# Mutating an antibody Fv against a Flavobacterium DNA-binding protein

The target was a DNA-binding protein from Flavobacterium, or possibly one domain of it.

Target sequence: MTKQGKENKISYIAAIKQLLDPLYVQLERIDGKIKAQNLKASIKYFRNEDLKKIFGLSNNTIIKYRQSGILPYTKLGDIYLYDAAKIEKILIENGQ

Starting Fv, numbered sequentially along each chain: VH: QITLKESGPTLVKPTQTLTLTCTVSGFSLTFSHVHWIRQPPGKALEWLGVIRWDDNKKYNAAFMSRLTITKDNSKNQVVLTMNNMDPVDTATYYCARLDFNLLSLAYWGQGTLVTVSS VL: DIQMTQSPSSLSASVGDRVTITCKASQDGVLIIAWYQQKPGKAPKLLIYDIDKRATGVPDRFSGSGYGTDFTFTISSLQPEDIATYFCQQLSDMKITFGQGTKLEIK

Computed backbone of the complex, before any changes:
């Protein structure tokens, strides 16, 4: 299971979520079929590349948002993971 | 327009608990960080603590044992509680909002002077 | 926690002088530095953010610089209305630390 697949899935889910809410539950169930042992890296987390692509943040801004505490994160090895549900609200409300 | 205003007692006796309320307008507490800062007369600014948009909190270690910050998002209020007040705690108390674009305290309340004496 | 050591604690200068105030961080890697002006009886006012950027409406005589642990605030040509106390501030891990302040007076 690769990190690239997680990025594409998060993009689809984010785009469709509001328009297709009834089907979102089924998509989550299909993703949940991916076993619990694979849960952490494949579910609803942004990576630095997602923050750049989706929200247009520069690398320096991401580093400062981590340092300031604005963006809570989980570090897995050398990878930073950001809870998509929490981060979307903050970045949309405070960004252009 | 963004505003913050501190309110509460201006005179407190030693050992009593201070409760100050920061009432905010023009922004949502669910998307903001609010800090408490104090300044003893003629002295430097002292950071007390912060409450984050998701209710996570951090406190200055020097005050951690007697300091609590809470908020009520629906009332637009952030509350500072400080136990066991002492005359050295006499200060002007400020609440301030972190600007996420400037990464700085761009918005301050006017401050409220709290005097601790018998 | 990161400490900010600000110097000098007080400063007297003439109108038109170049004024420099410094802050030294106790640790390397500080990225978020701001400078505030405070006049008597008033709340602090943000002048410089993100080390070297002026806040809106701040005159261009005010500037900031720095790297690593050493940060500098400069007034290029002191004006009478610049009488105030100036503070540096760092932000890291949700926590803020202020320098001790510099009281600036006009000769």
């Amino acid at each position: 299971m690769t990190k690239q697949g997680k990025e594409n899935k998060i993009s689809y889910i984010a785009a469709i979520k509001q328009l297709l809410d009834p089907l979102y539950v089924q998509l989550e169930r299909i993703d949940g079929k991916i076993k619990a042992q694979n849960l952490k890296a494949s579910i609803k987390y942004f990576r630095n590349e997602d923050l750049k692509k989706i929200f247009g943040l520069s690398n320096n801004t991401i580093i400062k948002y981590r340092q300031s505490g604005i963006l809570p994160y989980t570090k897995l090895g050398d990878i930073y993971l950001y809870d998509a549900a929490k981060i979307e609200k903050i970045l949309i409300e405070n960004g252009q | 327009q963004i505003t913050l205003k501190e309110s509460g007692p201006t005179l407190v006796k030693p050992t009593q608990t201070l409760t100050l309320t920061c009432t905010v307008s023009g922004f949502s507490l669910t998307f903001s960080h609010v800090h408490w800062i104090r300044q003893p007369p003629g002295k430097a600014l002292e950071w007390l603590g912060v409450i984050r948009w998701d209710d996570n909190k951090k406190y200055n270690a020097a005050f951690m044992s007697r300091l609590t910050i809470t908020k009520d998002n629906s009332k637009n209020q952030v509350v500072l509680t400080m136990n066991n007040m002492d005359p050295v705690d006499t200060a002007t108390y400020y609440c301030a909002r972190l600007d996420f674009n400037l990464l700085s305290l761009a918005y301050w309340g006017q401050g409220t002077l709290v005097t601790v004496s018998s | 926690d990161i400490q900010m050591t600000q110097s000098p604690s007080s400063l007297s200068a003439s109108v038109g002088d170049r004024v420099t105030i410094t802050c030294k961080a106790s640790q390397d890697g500080v990225l978020i530095i701001a400078w505030y002006q405070q006049k008597p009886g008033k709340a602090p006012k943000l002048l410089i953010y993100d080390i070297d950027k002026r806040a809106t409406g701040v005159p261009d005589r005010f500037s900031g610089s720095g790297y690593g642990t050493d940060f500098t605030f400069t007034i290029s040509s002191l004006q009478p209305e610049d009488i105030a106390t100036y503070f540096c501030q760092q932000l890291s891990d949700m926590k803020i630390t202020f320098g001790q302040g510099t009281k600036l007076e006009i000769k």

All structures and binding effects described here came from computation, and none was measured.

## Step 1: VL D50M

The VL D50M substitution reduced predicted affinity for the target. In the starting design, this CDR-L2 aspartate formed a salt bridge with target K64. Methionine has no charge to offer a lysine, so the loss of that pairing was a plausible cause, although the mutant could not be placed reliably on the target. The starting design remained the running best.

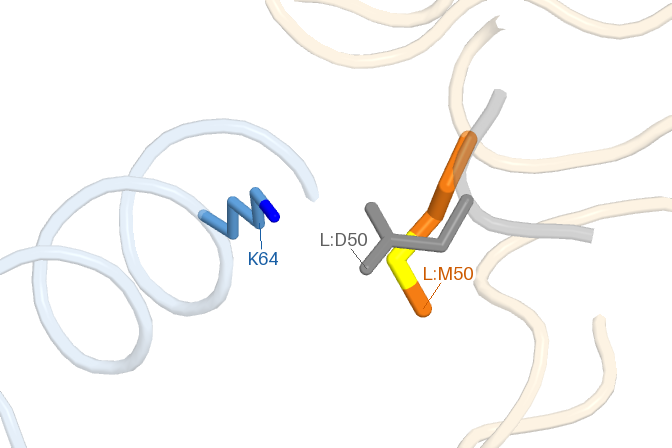
VL D50M beside target K64, with the old side chain in gray, the new one in orange and the target in blue. Throughout, dashed lines are the polar contacts of just the one model drawn; some don't hold up in repeat predictions, and the text doesn't count them.

## Step 2: VH R52Q

VH R52Q was predicted to be neutral for binding, relative to the running best. The arginine, in CDR-H2, had hydrogen-bonded to the backbone of target G69 and rested against P72, whereas the shorter glutamine found no lasting partner. Next door, VH W53 lost its hydrogen bond to target I70 but gained contact with K89. Such gains may have offset the losses, or the arginine may have contributed little. The mutation was not kept.

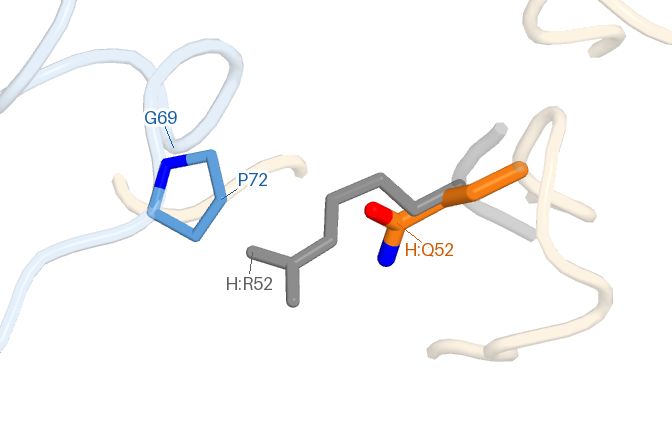
VH R52Q with target G69 and P72.

## Step 3: VL S92K

With VL S92K in place, the modelled Fv engaged the target about as well as the running best did. This CDR-L3 serine had only grazed target Q67, and the longer lysine lay against it. The closer contact brought no evident benefit, perhaps because ordering a flexible side chain has its own cost. Serine stayed.

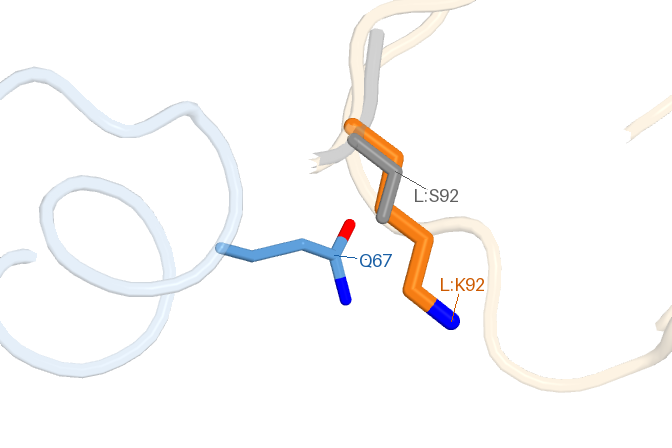
VL S92K with target Q67.

## Step 4: VL D50Y

Owing to VL D50Y, the predicted complex weakened greatly. The aspartate that paired with target K64 was again gone, this time replaced by a bulky aromatic ring, and no dependable binding arrangement emerged. Methionine and tyrosine are both larger than aspartate and uncharged, which suggested that this site favored a compact acid. Aspartate was retained.

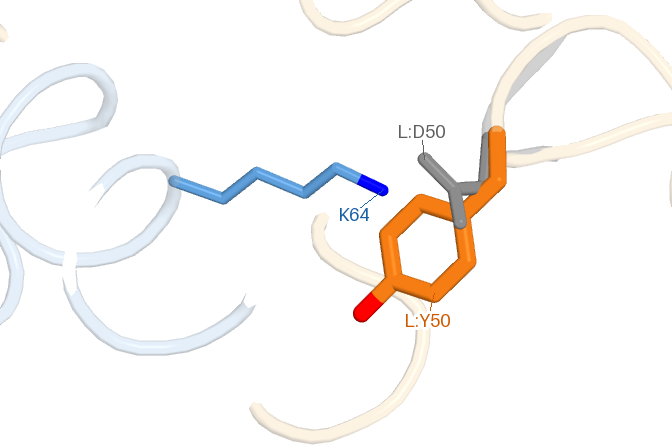
VL D50Y with target K64, the variant superimposed on the earlier design's pose.

## Step 5: VL L91N

The VL L91N substitution was neutral with respect to computed affinity. The CDR-L3 leucine had sat against target S68, while asparagine only skimmed Q67 and S68. Elsewhere, VH H33 and VH L98 lost their packing against target I70, and VH H33 gained hydrogen bonds to the backbone of S68 and G69. This looked like an even exchange of packing for polar contacts, and it was not carried forward.

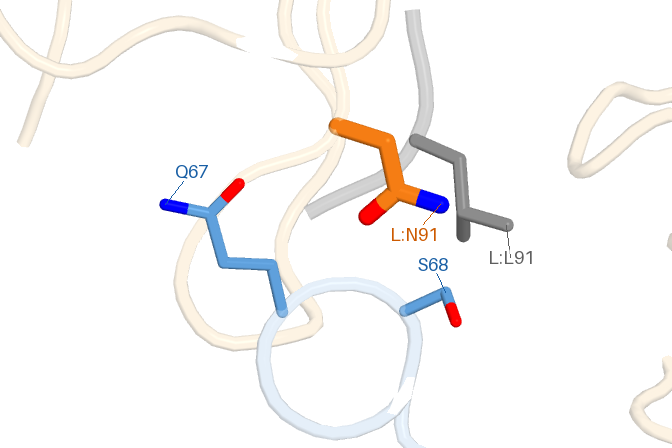
VL L91N with target Q67 and S68.

## Step 6: VL G29A

Relative to the running best, VL G29A was expected neither to help nor to harm binding. The backbone of this CDR-L1 glycine had hydrogen-bonded to target Q67. Alanine made no persistent contact, and nearby VL L31 came away from target K64. The glycine's hydrogen bond thus seemed dispensable, though the running best stayed unchanged.

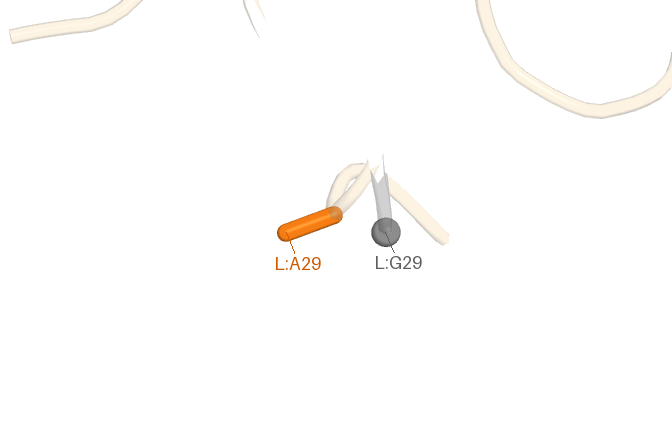
VL G29A, with the old binder superimposed on the new pose and no target residue near enough to draw.

## Step 7: VL V30H

With VL V30H in place, predicted engagement of the target was worse than for the running best. This CDR-L1 valine had merely brushed target Q67, and the histidine variant gave no trustworthy bound structure, so the contacts did not explain the drop. One possibility was that the β-branched valine helped to shape its loop. Valine was kept.

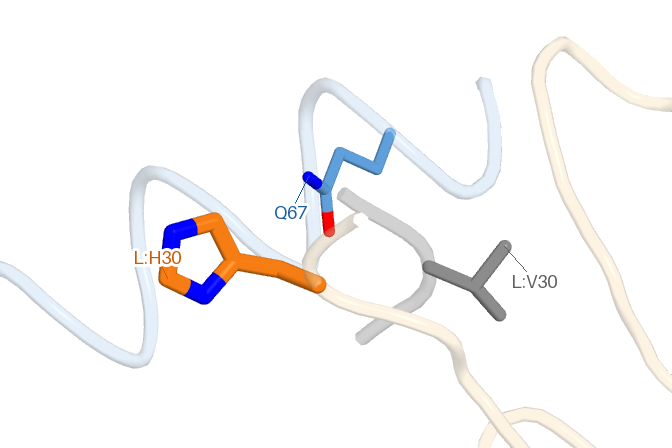
VL V30H with target Q67.

## Step 8: VH N101G

After VH N101G, the modelled complex held together much as before. The CDR-H3 asparagine had made only glancing contact with target Y65 and N94, so glycine, which did not engage the target, probably had little to give up. Elsewhere, VH D54 gained a salt bridge with target K86 and VH L98 lost contact with I70. The mutation was set aside.

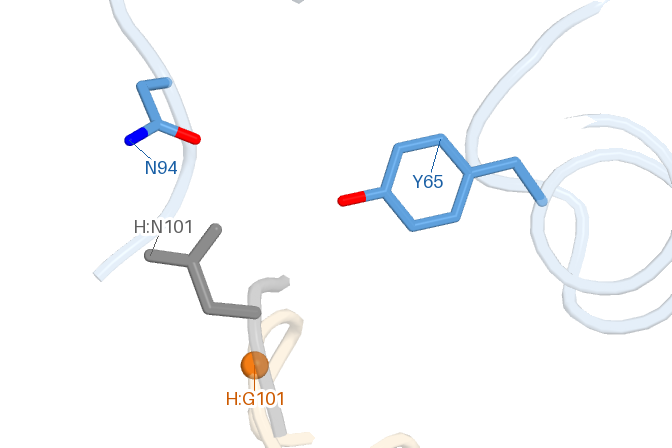
VH N101G with target Y65 and N94.

## Step 9: VH W53L

The VH W53L substitution lowered computed affinity for the target. This CDR-H2 tryptophan had packed against target P72, K86 and I90 while hydrogen-bonding to the backbone of I70. Leucine is also hydrophobic, but it lacks the broad ring and the indole NH that can donate a hydrogen bond. Either loss could have mattered, and the mutant's placement was too uncertain to separate them. Tryptophan stayed.

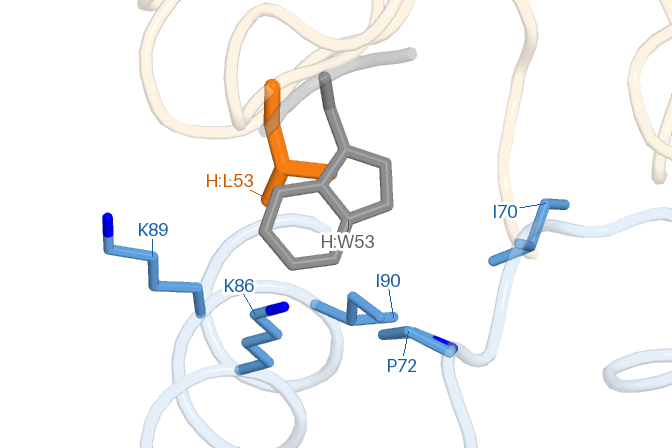
VH W53L with target I70, P72, K86, K89 and I90.

## Step 10: VL G29P

VL G29P was likely neutral for binding, with a prediction close to that of the running best. Like alanine, proline gave up the backbone hydrogen bond to target Q67 and made no stable contact in its place. Across the interface, VH D54 gained a salt bridge with target K86, while VH F100 lost its packing against N94, among other shifts. The position appeared to tolerate even a rigid residue, but proline was not adopted.

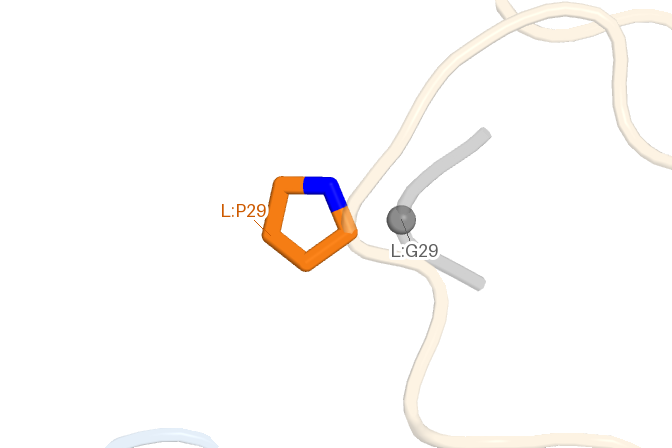
VL G29P, with no target residue near enough to draw.

## Step 11: VH A106E

With VH A106E in place, the Fv was predicted to engage the target better than the running best did. Neither alanine nor glutamate at this CDR-H3 position touched the target consistently, and VH L98 lost its packing against target I70, so the contacts left the gain unexplained. An effect on loop shape was conceivable, as was long-range attraction to the lysine-rich target. This variant became the running best.

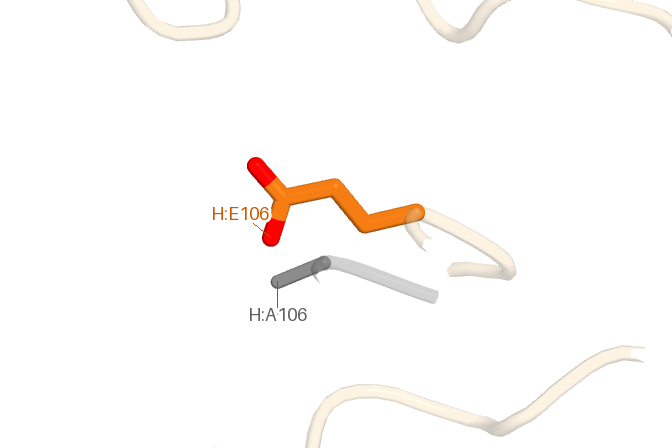
VH A106E, with no target residue close enough to show.

## Step 12: VL L31V + VL M94G

Owing to VL L31V + VL M94G, the predicted complex strengthened. In the running best, VL L31 in CDR-L1 had leaned on target I63 and K64, and the smaller valine met Q67 instead. In CDR-L3, glycine gave up the methionine's packing against target G69 but preserved its main-chain hydrogen bond to the Q67 backbone, which needs no side chain.

Around them, VL D93 gained a hydrogen bond to target Y73 and VL I32 settled against Q67 and S68. Meanwhile, VH R52 lost its hold on target G69 and P72, and VH L103 left Y65. Smaller side chains may have let the VL loops seat more comfortably, but neither mutation was tested alone, so the credit belonged to the pair. Both joined VH A106E in the running best.

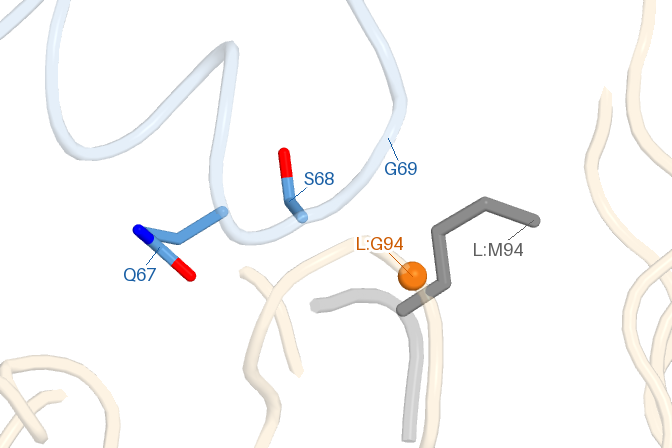
VL M94G with target Q67, S68 and G69.

## Step 13: VH R52H

The VH R52H substitution enhanced predicted affinity for the target. By this point the arginine was hardly in contact with target G69, and histidine packed against it. VH H33, in CDR-H1, also exchanged its packing against target I70 for hydrogen bonds to the backbone of S68 and G69, while VL I32 drew away from Q67 and S68.

A glycine leaves the target's backbone exposed, and a compact, flat ring may have suited that surface. Glutamine had been neutral here, albeit in an earlier background, so shortening the side chain was probably not the whole explanation. Histidine was carried into the running best.

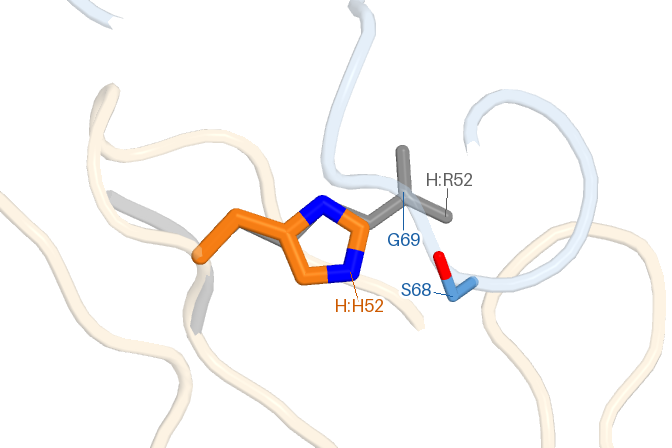
VH R52H with target S68 and G69, the old binder superimposed on the new pose.

## Step 14: VH L103Q + VL I32Q

VH L103Q + VL I32Q was predicted to be highly detrimental to binding, relative to the running best. The CDR-H3 leucine and the CDR-L1 isoleucine had each pressed against target K64. The glutamines still did so, and VH Q103 added a hydrogen bond to target S68, though VL D93 lost its bond to Y73.

Lysine has a long hydrocarbon stem beneath its charged tip. Nonpolar neighbors probably suited that stem better than amides, which are costly to remove from water. The damage could not be assigned to either mutation alone, and both were dropped.

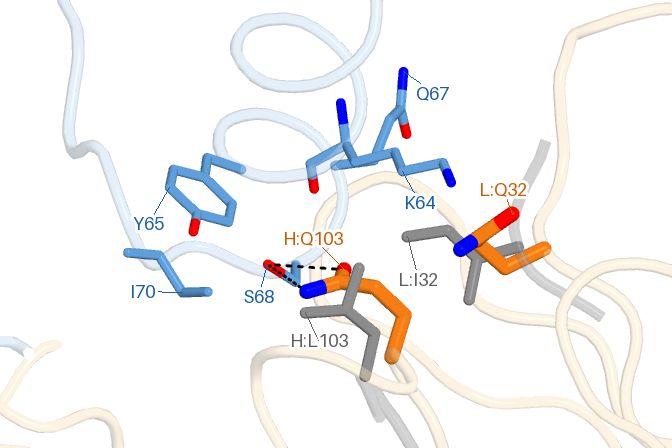
VH L103Q + VL I32Q with target K64, Y65, Q67, S68 and I70.

## Step 15: VL V31R

With VL V31R in place, the modelled Fv engaged the target less well than the running best did. The valine now made only light contact with target I63, K64 and Q67. Arginine reached further, lying along target I63 and K64 and hydrogen-bonding to N60, while its backbone bonded to Q67.

However, VL D93 lost a backbone hydrogen bond to target Q67 along with its bond to Y73. That disturbance, or the positive charge placed beside target K64, may have outweighed the new contacts. Valine stayed.

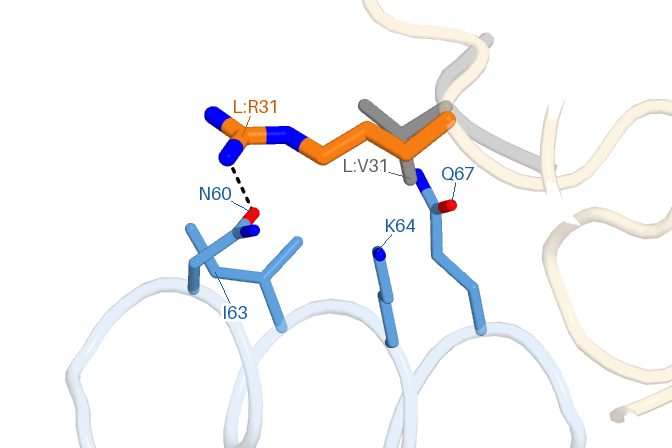
VL V31R with target N60, I63, K64 and Q67.

## VH R52H + VH A106E + VL L31V + VL M94G

The best design overall was the one from step 13. It ranked far above the start in predicted binding, and its interface was modelled with confidence.

Final sequence: VH: QITLKESGPTLVKPTQTLTLTCTVSGFSLTFSHVHWIRQPPGKALEWLGVIHWDDNKKYNAAFMSRLTITKDNSKNQVVLTMNNMDPVDTATYYCARLDFNLLSLEYWGQGTLVTVSS VL: DIQMTQSPSSLSASVGDRVTITCKASQDGVVIIAWYQQKPGKAPKLLIYDIDKRATGVPDRFSGSGYGTDFTFTISSLQPEDIATYFCQQLSDGKITFGQGTKLEIK

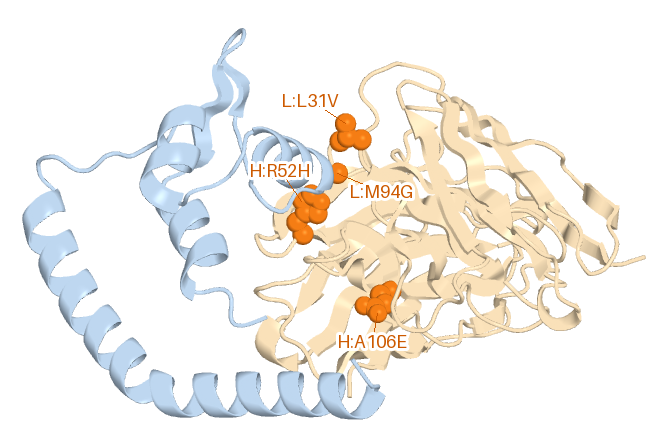
The whole final complex, with the target in pale blue, the binder in pale orange and side chains that differ from the start as orange spheres.

## What this target wants from a binder

The predictions favored aromatic side chains over the target surface running from I70 and P72 to K86, K89 and I90. VH W53 spanned that patch and hydrogen-bonded to the I70 backbone, and leucine was a poorer substitute. Alongside it, VH F100 covered target I70 and I90, VH F31 met K89, E93 and N94, and VH D54 paired with K86, although these positions were never varied.

At target K64, the predictions favored a small acid at VL 50 for the charge, with nonpolar side chains at VH 103 and VL 32 beside it. Along target Q67 to G69, they favored a close fit to the backbone. VH H33, VL D93 and VL G94 supplied hydrogen bonds there, histidine at VH 52 lay against G69, and VL D93 also reached Y73. Valine at VL 31 and glycine at VL 94 were preferred as a pair, and glutamate at VH 106 helped without any lasting contact.

The changes to avoid, by these predictions, were larger uncharged residues at VL 50, leucine at VH 53, paired glutamines around target K64, arginine at VL 31 and histidine at VL 30. The substitutions tried at VL 29, VL 91, VL 92 and VH 101 made little difference, and extra contacts alone were an unreliable guide to better predicted binding.